# A nanobody against a bacterial PTS EIIA type-2 domain-containing protein

The starting design is a 122-residue nanobody (VHH) that sits against its target, a bacterial PTS EIIA type-2 domain-containing protein, using CDR3 and one face of its framework. All structures and changes in binding described here are computed, not measured. Residues are numbered sequentially along each chain, not by an antibody scheme.

Target sequence: MKLSTLINPGLIFPDLAENSKETLLSSLIDSLCLTDSSLKNSTINQLILKREELCSTALDNYVAVPHARIPGISKTYACIGICEKGVDFGSIDELKTKIFILILHPENAGNFHLEILRSVANIFGQKDIVEEILSKKNKDQIFQIIKSNEQQ

Starting nanobody: QVQLVESGGGSVQPGGSLRLSCVVSGYTVSSRSMGWFRQVPGKGLEWVSGINRNDGSTYYADSVKGRFTISQDNAKNTVYLQMNSLKPEDTAMYYCAALSGFGIDDVVARYWGKGTQVTVSS

Co-folded model of the target and the binder:
């Protein structure tokens, strides 16, 4: 399963401005929930924060993958948030996180979430790709960069 | 640049043993928690085993407890997976990974190897 099959330009939110982990995740989750009325913001927010508190989802190089199993959803949801100022996510490299790949998966997804996480790590582990994404303001351009670098 | 290279895979009969190696370059192996994952064609990735960088504690999926042992050799910058009493259901591509975080319920990996194939069949 590729990240580009879960998102489109309308699921890329390039202008997040929050300055803390909690407020940034809440804003990103709100934005995703506006795209699909079946998603319940308060449940998703609590589960994402609970998962993040177990261990950081930061991947270094300005990237994090906040994710959780969500009861009552039948498919995987994803979206991307970008915050130019960055927020502390506790990364090993101690850089502030600027790109957030939010992933919600159903309770019965098994281990397929690890496959998505590996795909994300392969794309966003490339410093030049992350820098190129951060240099753009246009969600269509950002989507094309992601799609172009998913070749496995 | 970081590179993880697995080796030691192959074909073995049920009840047999294999030892996988993962040679790490680009960072010191003890500076990150390390893990082994596996994938059966058409299935998602499955976490198999991990070793915690802070205290060297080892962890195993229930399906491999008592049969598999993770270890590392810091002088060789290498992680090992000793696999004993192998079963047909252990047939998979095995991947070494450098973890960003290590939680009991979930694992986030930053760097991945290319994998080594293990086949257990009569």
């Amino acid at each position: 399963m590729k990240l580009s099959t879960l998102i489109n330009p309308g699921l890329i939110f390039p202008d997040l401005a929050e300055n803390s982990k909690e407020t940034l995740l809440s804003s990103l989750i709100d934005s995703l929930c506006l795209t699909d009325s079946s998603l319940k913001n308060s449940t998703i927010n609590q589960l994402i924060l609970k998962r993040e508190e177990l261990c950081s989802t930061a991947l270094d190089n300005y990237v994090a993958v906040p994710h959780a199993r969500i009861p009552g959803i039948s498919k995987t949801y994803a979206c991307i948030g970008i915050c130019e100022k960055g927020v502390d996510f506790g990364s090993i490299d101690e850089l502030k996180t600027k790109i957030f790949i939010l992933i919600l998966h159903p309770e019965n997804a098994g281990n397929f979430h690890l496959e998505i996480l590996r795909s994300v790590a392969n794309i966003f582990g490339q410093k030049d790709i992350v820098e190129e994404i951060l240099s753009k303001k246009n969600k269509d351009q950002i989507f094309q960069i992601i799609k172009s670098n998913e070749q496995q | 640049q970081v590179q993880l290279v697995e080796s030691g895979g192959g074909s073995v009969q049920p009840g047999g043993s294999l030892r996988l190696s993962c040679v790490v370059s680009g960072y010191t192996v003890s500076s990150r928690s390390m893990g082994w994952f596996r994938q059966v064609p058409g299935k998602g990735l499955e976490w198999v085993s991990g070793i915690n960088r802070n205290d060297g504690s080892t962890y195993y999926a229930d399906s491999v407890k008592g049969r598999f042992t993770i270890s590392q050799d810091n002088a060789k910058n290498t992680v090992y997976l000793q696999m004993n009493s192998l079963k047909p259901e252990d047939t998979a591509m095995y991947y070494c990974a450098a973890l960003s975080g290590f939680g009991i319920d979930d694992v986030v990996a930053r760097y991945w190897g290319k994998g080594t194939q293990v086949t257990v069949s009569s």

The binder's framework covers a target helix: F37, L45 and W112 pack around target L114 and R118, and Q39 hydrogen-bonds to target E115 and R118. In CDR3, D106 forms a salt bridge with target R51, while V108 and R110 rest on the target loop containing L59. CDR1's R32 pairs with target D60.

Each step mutates the baseline, meaning the best design so far.

## Step 1: S100→R

With S100→R in CDR3, the binder is expected to bind much more tightly. The serine only grazes target A58, L59 and I92. Arginine packs against target S56 and I92 and hydrogen-bonds to S56 and the backbone of G90. Its length and hydrogen-bond donors probably let it bridge two target loops that serine cannot span. R100 enters the baseline.

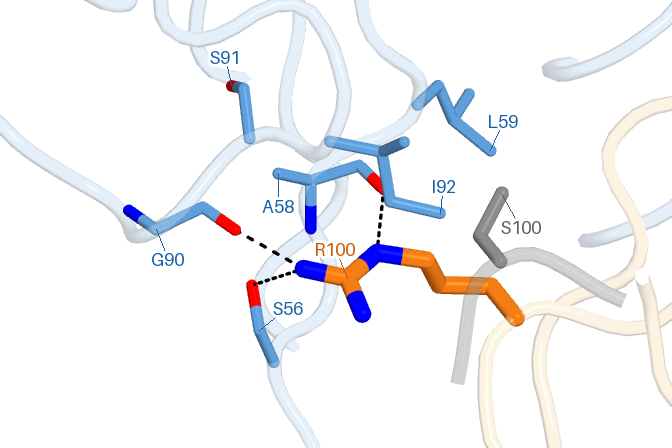
S100→R near target S56, G90 and I92, with the old side chain gray, the new one orange and target residues blue. The close-ups each come from a single predicted structure, whose polar contacts are dashed; the description keeps to bonds found in a majority of the models.

## Step 2: R32→Y and R100→D

Predicted affinity for the R32→Y, R100→D variant falls sharply. The complex has no reliable pose, so the new contacts are unknown. The pair removes the arginine that pairs with target D60 and the one linking target S56 and G90. Either loss could matter, and the baseline keeps both.

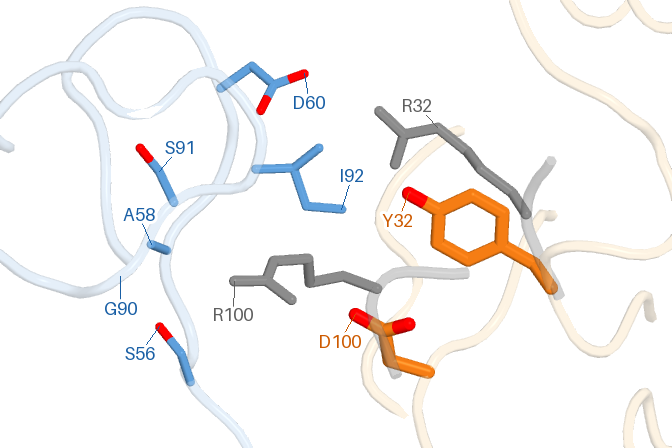
R32→Y and R100→D with target S56, D60, G90 and I92.

## Step 3: V108→R

Binding after V108→R is predicted to be far weaker. In the baseline, this CDR3 valine nestles against target T57, L59 and V65. The variant cannot be placed with confidence, but a long, charged side chain is plausibly a poor match for that largely nonpolar patch. The mutation is dropped.

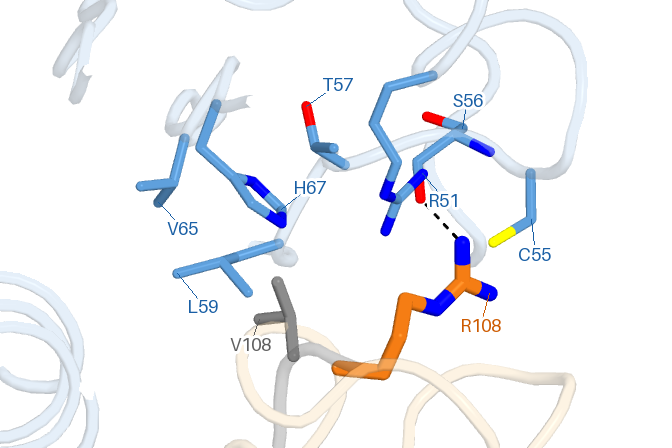
V108→R beside target T57, L59 and V65.

## Step 4: R100→K

The expected effect of R100→K is to weaken binding greatly. Lysine still touches target I92, but the hydrogen bonds to S56 and G90 disappear, and binder I104 loses its contact with target L54. Positive charge alone seems insufficient: arginine's broad guanidinium group can bond in ways that lysine's single amine cannot. R100 stays.

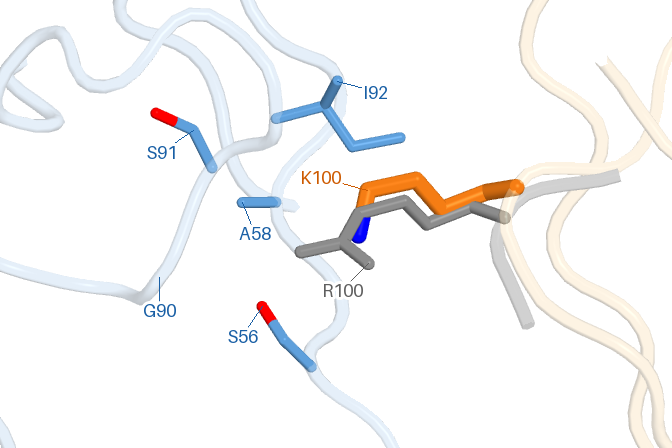
R100→K among target S56, G90 and I92.

## Step 5: D106→R

Of the baseline and the D106→R variant, the better predicted binder is the baseline, by a wide margin. The aspartate forms a salt bridge with target R51 and hydrogen-bonds to target H67; arginine retains only a backbone hydrogen bond to R51. New backbone bonds form elsewhere, but binder Q39 and R110 each lose a hydrogen bond. Putting a bulky positive group beside target R51 is the likely problem.

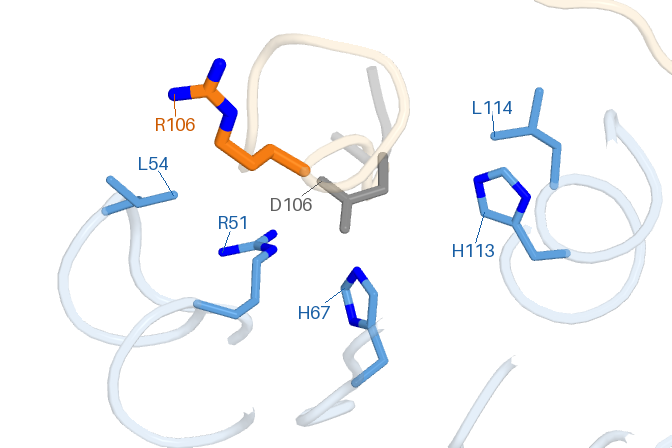
D106→R next to target R51 and H67.

## Step 6: V108→L and R110→N

Put simply, V108→L with R110→N is predicted to make the binder stick more tightly. Leucine keeps valine's contacts with target T57, L59 and V65 and also reaches H67 and L117, suggesting that it fills the patch better. Asparagine gives up arginine's hydrogen bonds to the backbone of target L59 and G125, instead bonding to the backbone of D60 and packing against L59 and D60. The two contributions cannot be separated here, and both mutations enter the baseline.

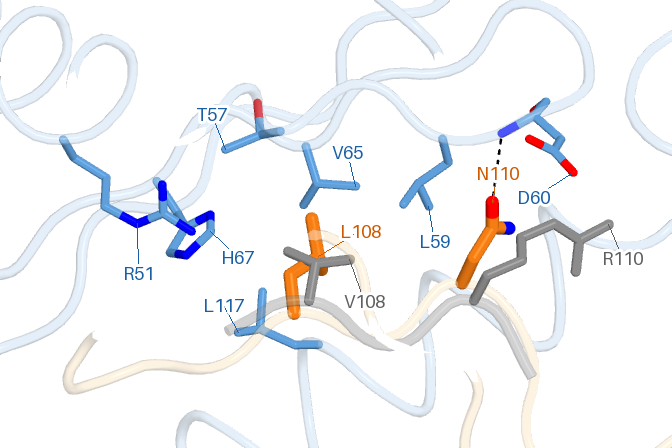
V108→L and R110→N with target T57, L59, D60, H67 and L117.

## Step 7: D106→S and Y111→A

With D106→S and Y111→A, the binder is expected to bind much less tightly. Serine still hydrogen-bonds to target H67 but cannot form the salt bridge with R51. Near the end of CDR3, Y111 packs against and hydrogen-bonds to target D60, whereas alanine makes no lasting contact. Binder N110 also loses its packing on D60. Either mutation could be responsible, and neither is kept.

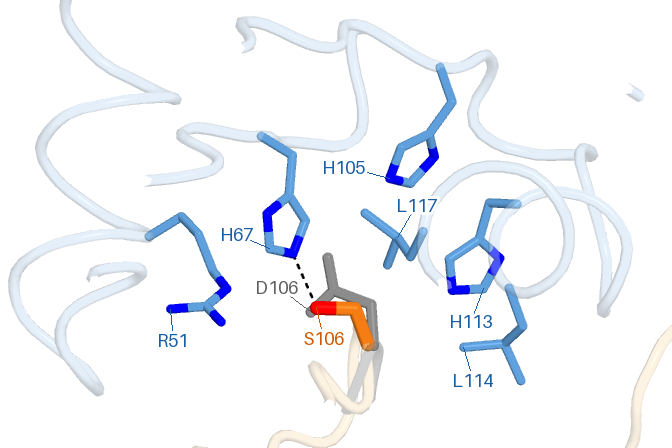
D106→S near target R51 and H67.

## Step 8: R53→Y and N110→S

Predicted affinity for the R53→Y, N110→S variant stays about the same. In CDR2, R53 only brushes target I92, and tyrosine has no stable contact. Serine at 110 loses the hydrogen bond to the target D60 backbone and sits lightly against L59 and A121, which suggests that this bond is dispensable. The baseline is unchanged.

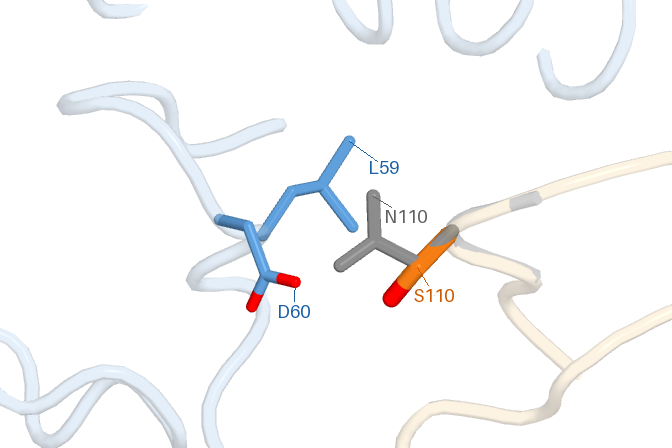
N110→S beside target L59 and D60.

## Step 9: R32→M and D106→Y

Binding after R32→M and D106→Y is predicted to be about the same. Both salt bridges, to target D60 and R51, are lost. Methionine makes no persistent contact, while tyrosine lies against target R51, L54 and C55. That new packing may offset the losses, or the salt bridges may contribute little. The pair is not carried forward.

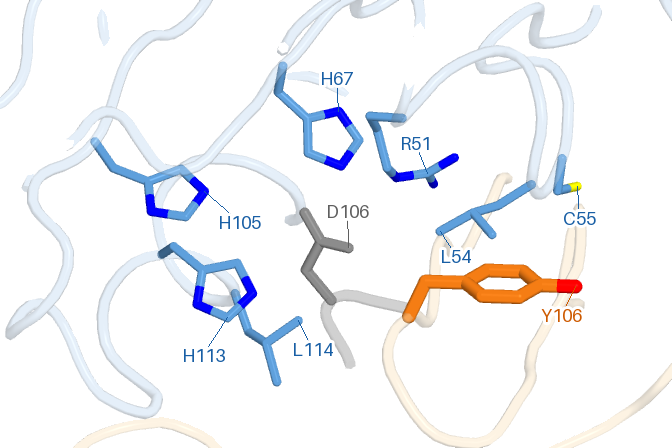
D106→Y against target R51, L54 and C55.

## Step 10: I104→M and Y111→H

The expected effect of I104→M with Y111→H is to weaken binding considerably. In CDR3, I104 packs against target L54, a contact methionine does not hold. Histidine scarcely reaches target D60, and binder N110 loses its hydrogen bond there too. As in step 7, replacing Y111 accompanies a large drop, though a second mutation again clouds the cause. Both are dropped.

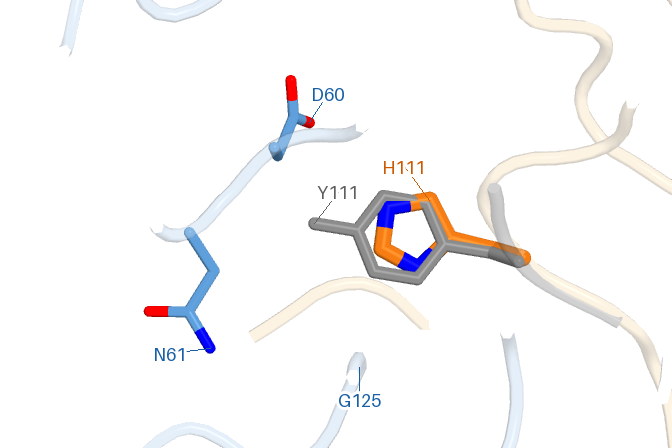
Y111→H near target D60 and N61.

## Step 11: I104→R and D106→A

Of the baseline and the I104→R, D106→A variant, the better predicted binder is the variant. R104 has no stable target contact, and alanine gives up the salt bridge with target R51. However, the backbones of binder D105 and A106 now hydrogen-bond to R51, and binder V107 packs against target L114.

A small residue at 106 may let CDR3 settle differently, but the contacts do not clearly explain the gain or assign it to one mutation. Both enter the baseline. Since I104's contact proves expendable here, Y111→H becomes the likelier cause of the drop in step 10.

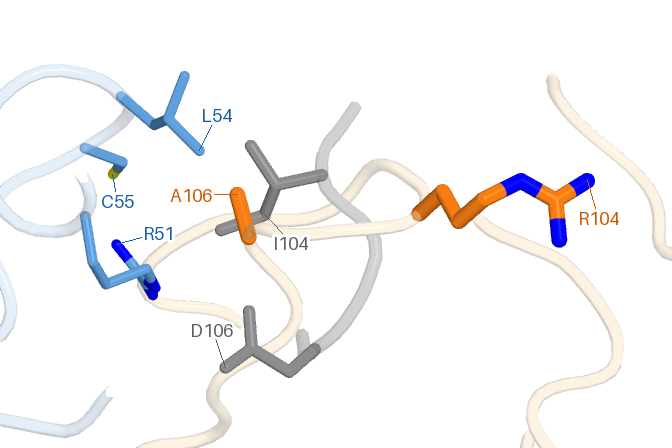
I104→R and D106→A with target R51, L54 and C55, the old binder laid onto the new pose.

## Step 12: L108→N

Put simply, L108→N is predicted to make the binder stick far less tightly. Leucine contacts target T57, L59, H67 and L117, while asparagine keeps only H67. The two side chains are similar in shape, so the loss points to a need for nonpolar surface here. L108 stays.

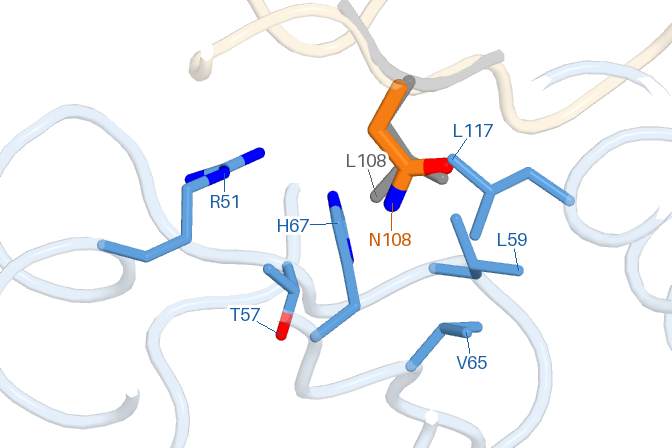
L108→N among target T57, L59, H67 and L117.

## Step 13: N110→Y

With N110→Y, the binder is expected to bind less tightly. Tyrosine touches target L59 but loses both the packing and the backbone hydrogen bond at D60. Binder V107 also loses target L114, and L108 loses H67. Since serine is tolerated without that bond, the ring's bulk may be unsettling its CDR3 neighbors. N110 stays.

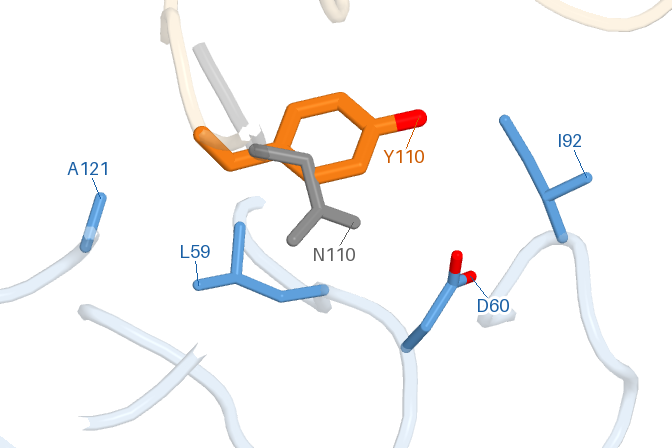
N110→Y beside target L59 and D60.

## Step 14: N54→K and L108→I

Predicted affinity for the N54→K, L108→I variant goes down. Binder position 54, in CDR2, has no lasting target contact in either form. Isoleucine keeps target L59 and H67 and adds V65, but loses T57 and L117. The backbone bonds from binder D105 and A106 to target R51 also vanish. Isoleucine's earlier branch point may fit less well, though an effect of K54 is not excluded. Neither mutation is kept.

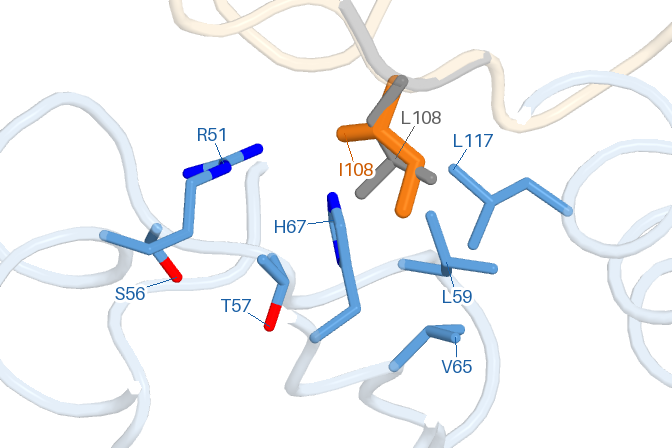
L108→I with target T57, L59, V65, H67 and L117.

## Step 15: L108→V and Y111→E

Binding after L108→V and Y111→E is predicted to be much weaker, and no trustworthy pose emerges. Valine shortens the side chain that reaches target H67 and L117, while glutamate replaces the tyrosine bonded to target D60 with a like charge. Valine is compatible with a pose in earlier baselines, so repulsion from D60 is a reasonable but untested explanation. The baseline stands.

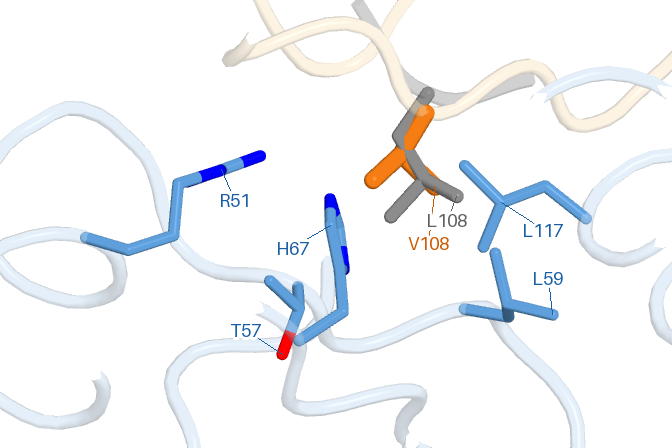
L108→V among target T57, L59, H67 and L117.

## The final design

The best design is the baseline from step 11, carrying S100→R, I104→R, D106→A, V108→L and R110→N, all in CDR3. Its interface is modelled with confidence, and it is predicted to bind far more tightly than the starting nanobody.

Final nanobody: QVQLVESGGGSVQPGGSLRLSCVVSGYTVSSRSMGWFRQVPGKGLEWVSGINRNDGSTYYADSVKGRFTISQDNAKNTVYLQMNSLKPEDTAMYYCAALRGFGRDAVLANYWGKGTQVTVSS

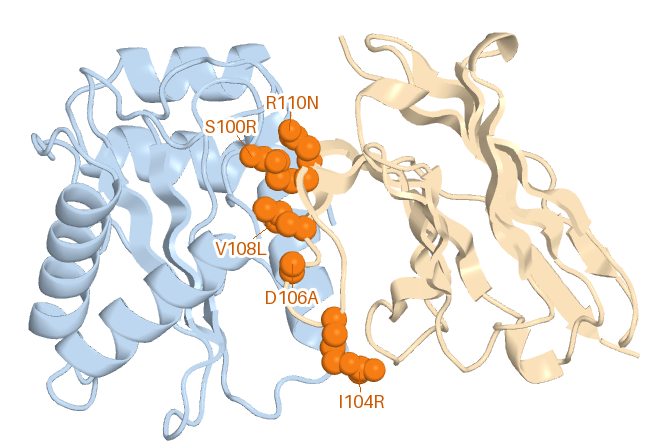
The whole final complex, with the target pale blue, the binder pale orange and side chains that differ from the start as orange spheres.

## What this target wants from a binder

The predictions favor arginine at binder position 100, reaching between the target loops at S56 and G90–I92; lysine is no substitute. At 108 they favor a nonpolar side chain against target T57, L59, H67 and L117. Leucine features in the best designs, while arginine and asparagine fare very poorly.

Tyrosine at binder 111, bonded to target D60, looks worth keeping: every replacement accompanies a large predicted loss, though none is tested alone. At 110, compact, polar asparagine or serine appears suitable, and tyrosine is disfavored.

Near target R51, the predictions do not require a salt bridge. Alanine at binder 106, paired with R104, does well with backbone hydrogen bonds, whereas arginine at 106 is best avoided. The framework contacts from binder F37, Q39, L45 and W112 to target L114, E115 and R118 appear in both the starting and final models, but no step tests their importance.